# Nanobody mutations at the interface with a Streptomyces SMI1/KNR4 family protein

Target, a Streptomyces SMI1/KNR4 family protein: MTFPGDFRELSDAYGAITINEHLYLLHPSGNSEGSLGEKIEGDIALWKDLDEEDLPTVGTAPGELLPISGAITGESVFLHVPVSSSERWRVGVYQSDCAEYVEYDMTFTDWLLAYLRGEDVTVCRDMRPALPFYTRR

Starting nanobody binder, numbered sequentially along the chain: QVQLVESGGGLVQAGGSLRLSCAASGSISSFHVIGWYRQAPGKQRELVAAILNNINTLYADSVKGRFTLSRDNAKNTVYLQMNSLKPEDTAVYYCNVILGRSYWGQGTQVTVSS

All structures and binding effects were predicted by computation rather than measured.

## Round 1: Asn56Arg

Binder Asn56, in CDR2, hydrogen-bonded to target Thr18. With Asn56Arg, the complex was predicted to be far less stable, and the starting sequence remained the working design. No reliable binding orientation emerged. Arginine may have been a poor geometric replacement for the short amide.

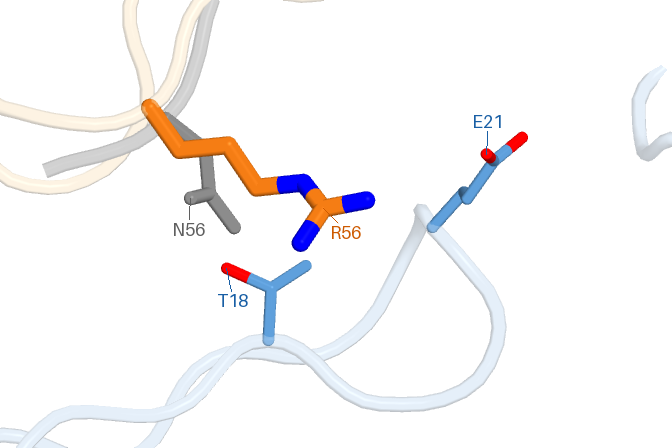
Asn56Arg overlaid on the earlier pose near target Thr18 and Glu21, with the old side chain gray, the new one orange and target residues blue. Each close-up shows one of several predicted models, with close polar atoms joined by dashes; only those that persist from model to model count as bonds in the text.

## Round 2: Val33Thr

In CDR1, binder Val33 rested against target Tyr24 and Ile72. Computationally, Val33Thr bound unfavorably compared with the working design and was dropped. Its placement was uncertain. Threonine resembles valine in shape, so the likely cost was a hydroxyl in a hydrophobic contact.

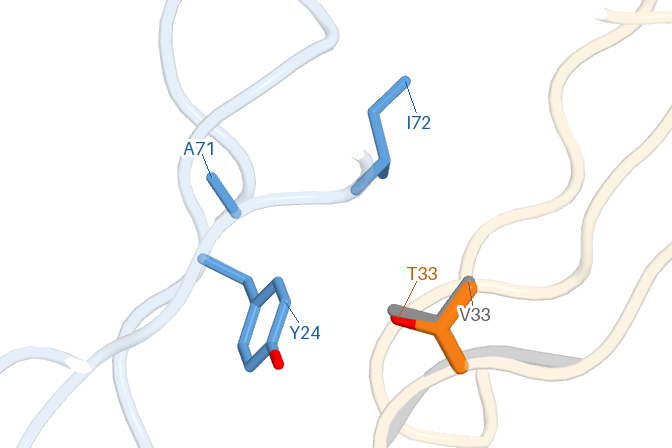
Val33Thr overlaid on the earlier pose, with target Tyr24 and Ile72.

## Round 3: Ser30Tyr, Arg101Val and Ser102Phe

Binder Ser30 (CDR1) grazed target Lys39. In CDR3, Arg101 lay against target Leu50 and Ser96 and formed a salt bridge with Glu52, while the Ser102 backbone hydrogen-bonded to target Ser96. The triple variant was predicted to bind less strongly and was discarded. It had no dependable pose. Valine could not preserve the salt bridge, but either new aromatic residue may also have contributed.

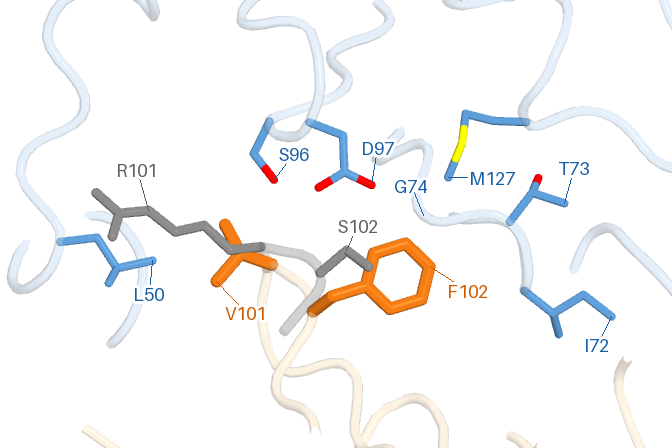
Arg101Val and Ser102Phe near target Leu50, Ser96 and Asp97.

## Round 4: Leu52Ile

Binder Leu52, in CDR2, contacted target Thr18 and Ile72. With Leu52Ile in place, the binder was predicted to outperform the working design, and replaced it. The pose shifted, and isoleucine reached target Tyr24 while keeping both earlier partners. Branching closer to the backbone apparently suited this largely hydrophobic patch.

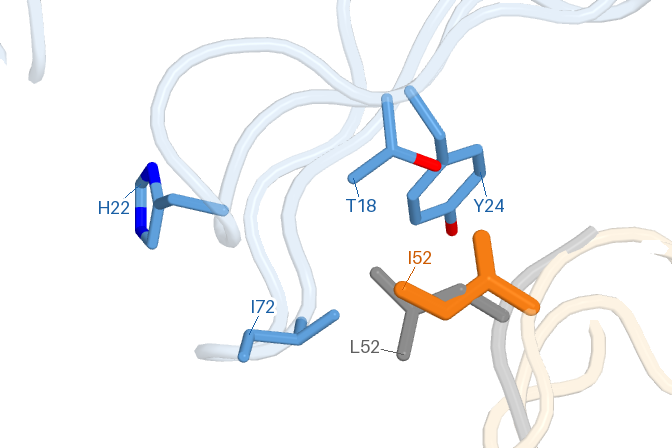
Leu52Ile with target Thr18, Tyr24 and Ile72.

## Round 5: Asn56Lys, Gly100Thr and Ser102Ala

Binder Asn56 bonded to target Thr18. In CDR3, Gly100 lightly touched target Leu46, Trp47, Leu50 and Ser76, and Ser102 skimmed Ser96 and Asp97. With all three mutations, the modelled complex was about as stable as before, and none was kept.

In a shifted pose, Lys56 formed a salt bridge with target Glu21. Thr100 met target Trp47, Leu50 and Glu52 and bonded through its backbone to Tyr94, whereas Ala102 had no persistent partner. Binder Ser30 gained a hydrogen bond to target Asp43, but binder His32 lost its own, and Asn53 lost its bond to target Leu25. Gains and losses seemingly cancelled.

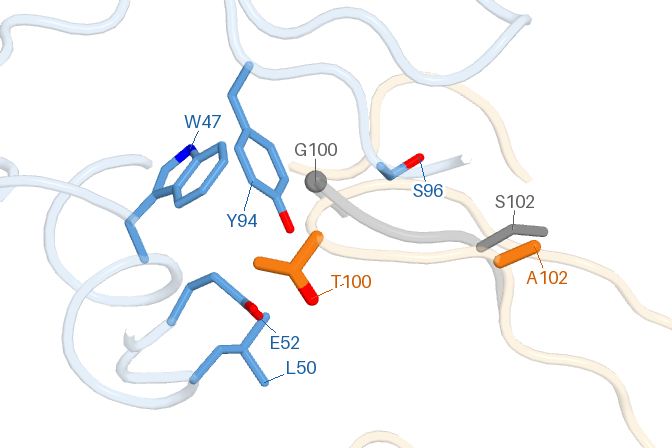
Gly100Thr and Ser102Ala near target Trp47, Leu50 and Tyr94, with the old binder overlaid on the new pose.

## Round 6: Ile52His

Binder Ile52 sat against target Thr18, Tyr24 and Ile72. Computationally, Ile52His bound very unfavorably compared with the working design, so isoleucine stayed. The variant could not be placed with confidence. A flat, polar ring presumably fitted poorly where aliphatic side chains had packed.

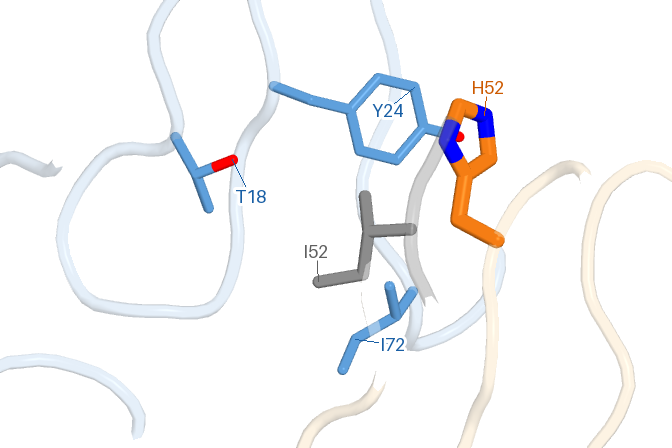
Ile52His with target Thr18, Tyr24 and Ile72.

## Round 7: Gly100Arg

Binder Gly100 made only glancing contact with target Ser76 and the helical residues Leu46, Trp47 and Leu50. The Gly100Arg variant was expected to bind much less strongly and was rejected. No convincing pose was found, perhaps because a charged group was unwelcome on this hydrophobic helix face.

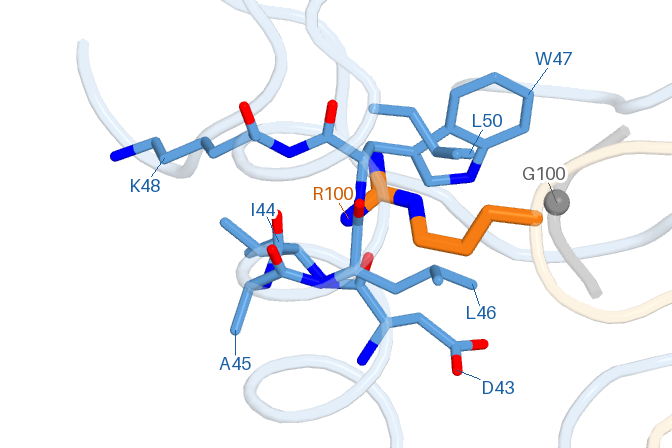
Gly100Arg overlaid on the earlier pose near target Leu46, Trp47 and Leu50.

## Round 8: Asn56Trp

This mutation replaced binder Asn56, the hydrogen-bond partner of target Thr18. With Asn56Trp in place, the binder fell far short of the working design in predicted binding and was set aside. Its orientation was unresolved. The rigid indole may have crowded the site and forfeited the hydrogen bond.

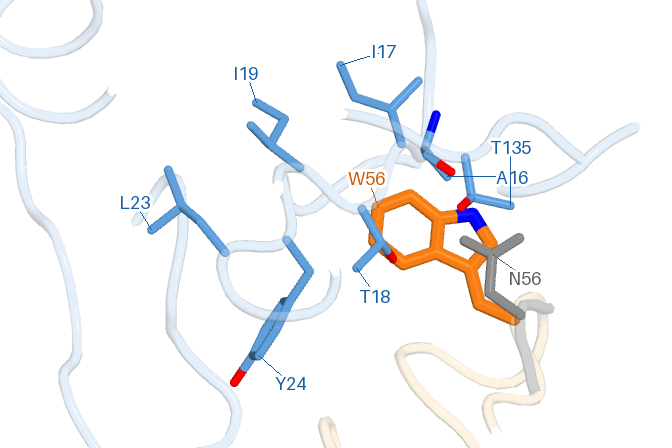
Asn56Trp overlaid on the earlier pose near target Ala16, Thr18 and Tyr24.

## Round 9: Arg101Ser

Binder Arg101 leaned on target Leu50 and paired with Glu52. Given Arg101Ser, the complex was expected to be less stable, and arginine was retained. Serine still hydrogen-bonded to target Glu52 but lacked the salt bridge and the Leu50 contact, suggesting that arginine's charge and length were useful.

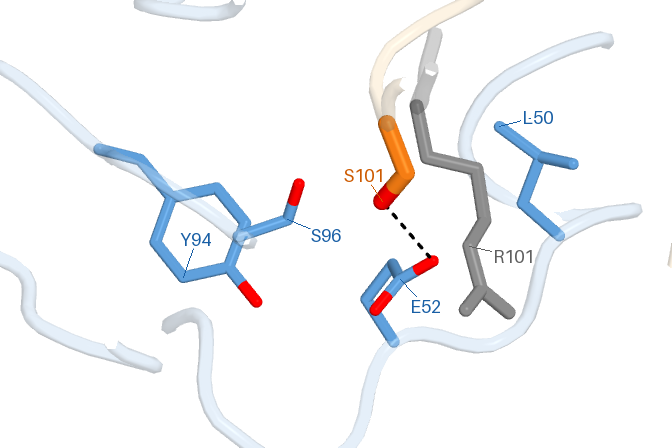
Arg101Ser with target Leu50, Glu52 and Ser96.

## Round 10: Gly100Phe

Binder Gly100 only brushed target Leu46, Trp47, Leu50 and Ser76. Computationally, Gly100Phe bound comparably to the working design and was not adopted. The ring covered target Asp43, Leu46, Trp47 and Leu50, and the backbone bonded to Ser76. However, binder Arg101 lost its contact with target Leu50, which may have offset the added packing.

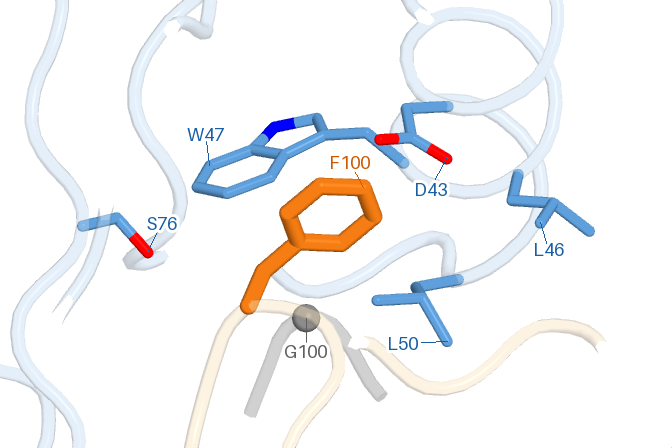
Gly100Phe with target Asp43, Leu46, Trp47, Leu50 and Ser76.

## Round 11: Ile52Thr

Binder Ile52 bridged target Thr18, Tyr24 and Ile72. The Ile52Thr variant was predicted to bind far less strongly and was not pursued. It lacked a well-defined pose. Threonine branches like isoleucine but is smaller and polar, so hydrophobic bulk appeared to matter as well as shape.

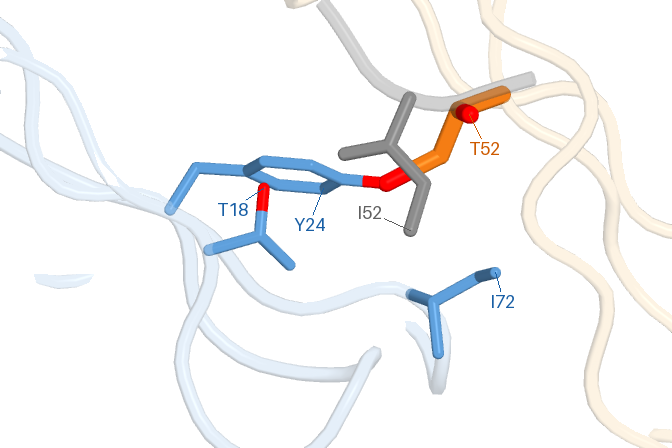
Ile52Thr with target Thr18, Tyr24 and Ile72.

## Round 12: Asn56Leu, Ser102Gly and Tyr103Glu

Binder Asn56 bonded to target Thr18, while in CDR3 Ser102 skimmed target Ser96 and Asp97, and Tyr103 grazed Leu50. With these mutations in place, the binder was predicted to underperform the working design by a wide margin, and all were dropped. No trustworthy pose resulted. Leucine's side chain cannot hydrogen-bond, and glycine may have loosened CDR3, but the individual effects were not separated.

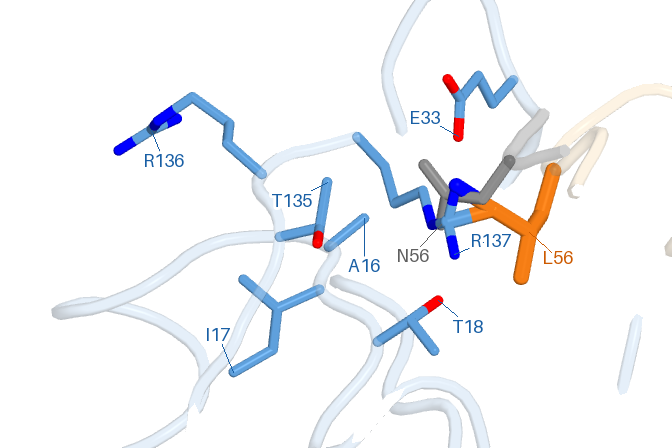
Asn56Leu near target Ala16, Ile17 and Thr18.

## Round 13: Val33Ala, Asn56Glu and Gly100Pro

Binder Val33 contacted target Tyr24 and Ile72, Asn56 bonded to Thr18, and Gly100 brushed the helix around Trp47. With the three mutations, the complex was predicted to be far more stable, and this variant became the working design.

Glu56 kept a hydrogen bond to target Thr18, Pro100 settled against Leu46 and Trp47, and Ala33 retained only faint contact with Tyr24 and Ile72. Binder His32, Leu47 and Arg101 gained interactions with target Tyr24, Ile72 and Trp47, respectively, while Leu99 left Leu46. Proline may have stiffened CDR3, and glutamate may have been a better hydrogen-bond acceptor, although neither was tested alone.

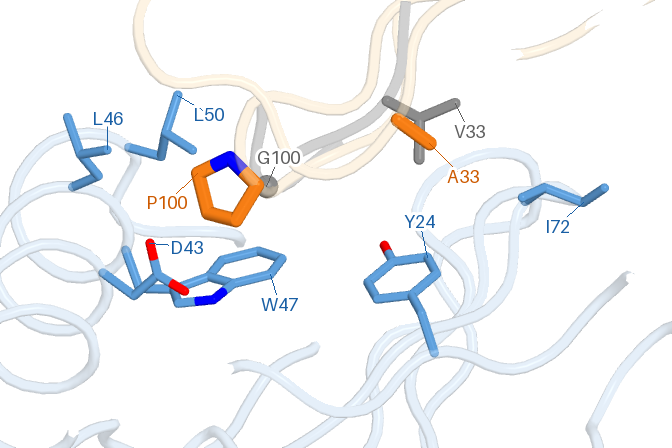
Gly100Pro and Val33Ala with target Tyr24, Leu46, Trp47 and Ile72.

## Round 14: Leu58Asn

Binder Leu58, in CDR2, lay against target Glu21. Computationally, Leu58Asn bound much less favorably than the working design, so leucine was kept. The pose shifted, bringing Asn58 to target Ile72 and pulling binder His32 from target Tyr24 and Leu26. Leucine may have helped hold the nanobody in register.

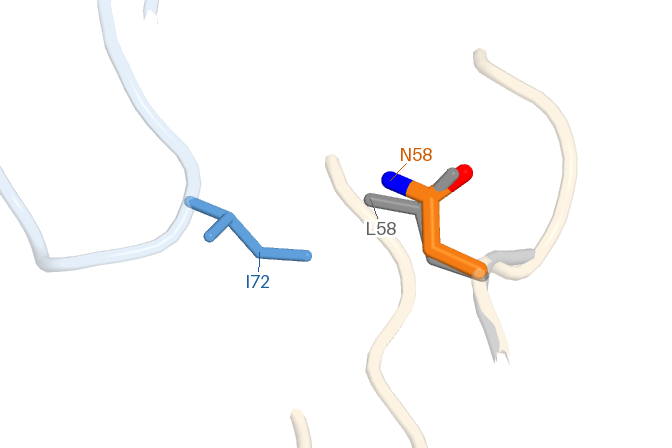
Leu58Asn with target Ile72, with the old binder overlaid on the new pose.

## Round 15: Asn54Met

Binder Asn54, in CDR2, had only marginal contact with target Gly30. The Asn54Met variant was expected to bind much less strongly and was discarded. Methionine reached target Leu26 and Lys39 and formed a backbone hydrogen bond with Gly34, but the pose moved. Binder His32 lost target Leu26 and Asp43, and framework Tyr37 lost its bond to the target Ile72 backbone. The new contacts evidently did not compensate.

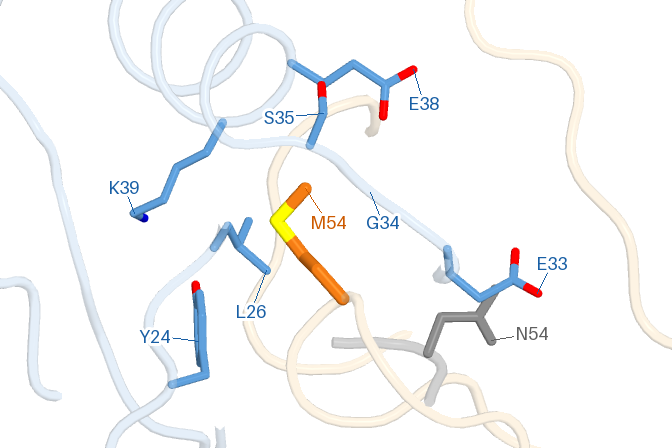
Asn54Met with target Leu26, Gly34 and Lys39.

## Round 16: Ala33Val, Glu56Leu and Thr57Ile

Binder Ala33 lightly touched target Tyr24 and Ile72, Glu56 bonded to Thr18, and Thr57 (CDR2) had no regular partner. With these mutations in place, the binder greatly underperformed the working design in the prediction, and the set was rejected. Its placement was unreliable. As in round 12, leucine removed a polar side chain at position 56, a plausible but unisolated cause.

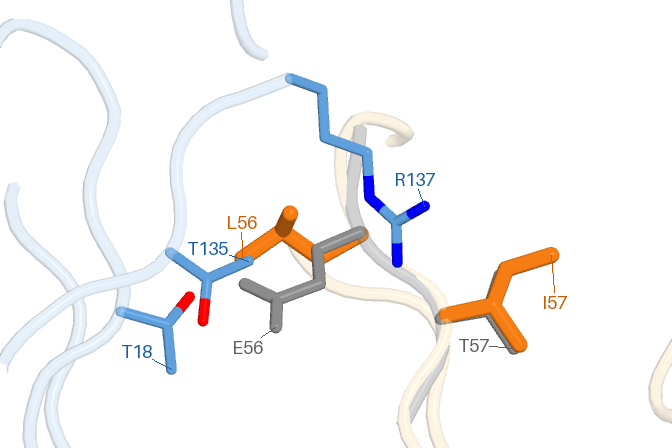
Glu56Leu and Thr57Ile overlaid on the earlier pose near target Thr18, Thr135 and Arg137.

## Round 17: Ala33Val

Binder Ala33 scarcely reached target Tyr24 and Ile72. With Ala33Val alone, the complex was predicted to be more stable, and the mutation was carried forward. Valine restored packing against both residues, and binder Leu99 and Pro100 gained contact with target Leu46 and Leu50, respectively, although His32 lost its bond to target Tyr24. This suggested that round 13 had improved despite alanine, and that round 16 had suffered from its CDR2 mutations.

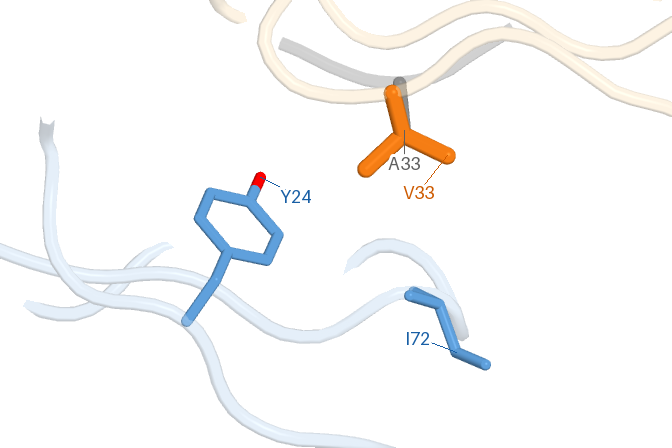
Ala33Val with target Tyr24 and Ile72.

## Final design and target preferences

The best design carried Leu52Ile, Asn56Glu and Gly100Pro. It had a confidently modelled interface and was predicted to bind far better than the starting nanobody.

Final sequence: QVQLVESGGGLVQAGGSLRLSCAASGSISSFHVIGWYRQAPGKQRELVAAIINNIETLYADSVKGRFTLSRDNAKNTVYLQMNSLKPEDTAVYYCNVILPRSYWGQGTQVTVSS

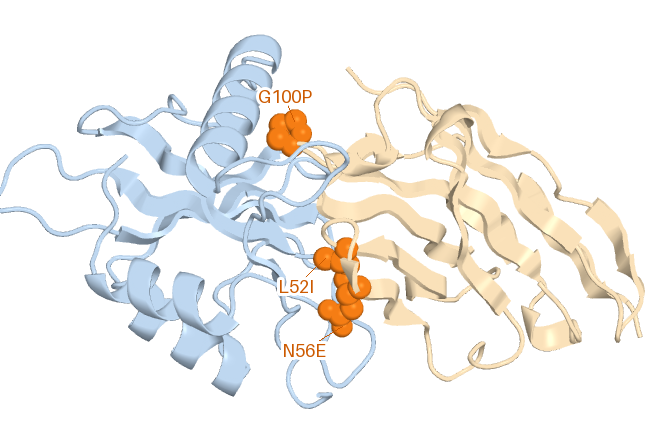
The final complex, with the target pale blue, the binder pale orange and side chains differing from the start as orange spheres.

The predictions favored branched hydrophobic side chains against target Tyr24 and Ile72, namely valine at binder position 33 and isoleucine at 52. Polar replacements fared worse at both.

Beside target Thr18, they favored a hydrogen-bond acceptor at binder position 56, with glutamate in the best design. Arginine and tryptophan did poorly there, as did both leucine-containing combinations. Lysine was tolerated in a shifted triple variant, so positive charge was not excluded outright.

On the target helix bearing Leu46, Trp47 and Leu50, the favored design placed a compact proline at binder position 100, where phenylalanine brought no net gain and arginine was harmful. Arginine instead suited position 101, where it paired with target Glu52.

Finally, the predictions favored preserving binder His32, Tyr37, Asn54 and Leu58, and avoiding mutations that won new contacts by dislodging His32 from target Tyr24, Leu26 or Asp43, or Tyr37 from the target Ile72 backbone.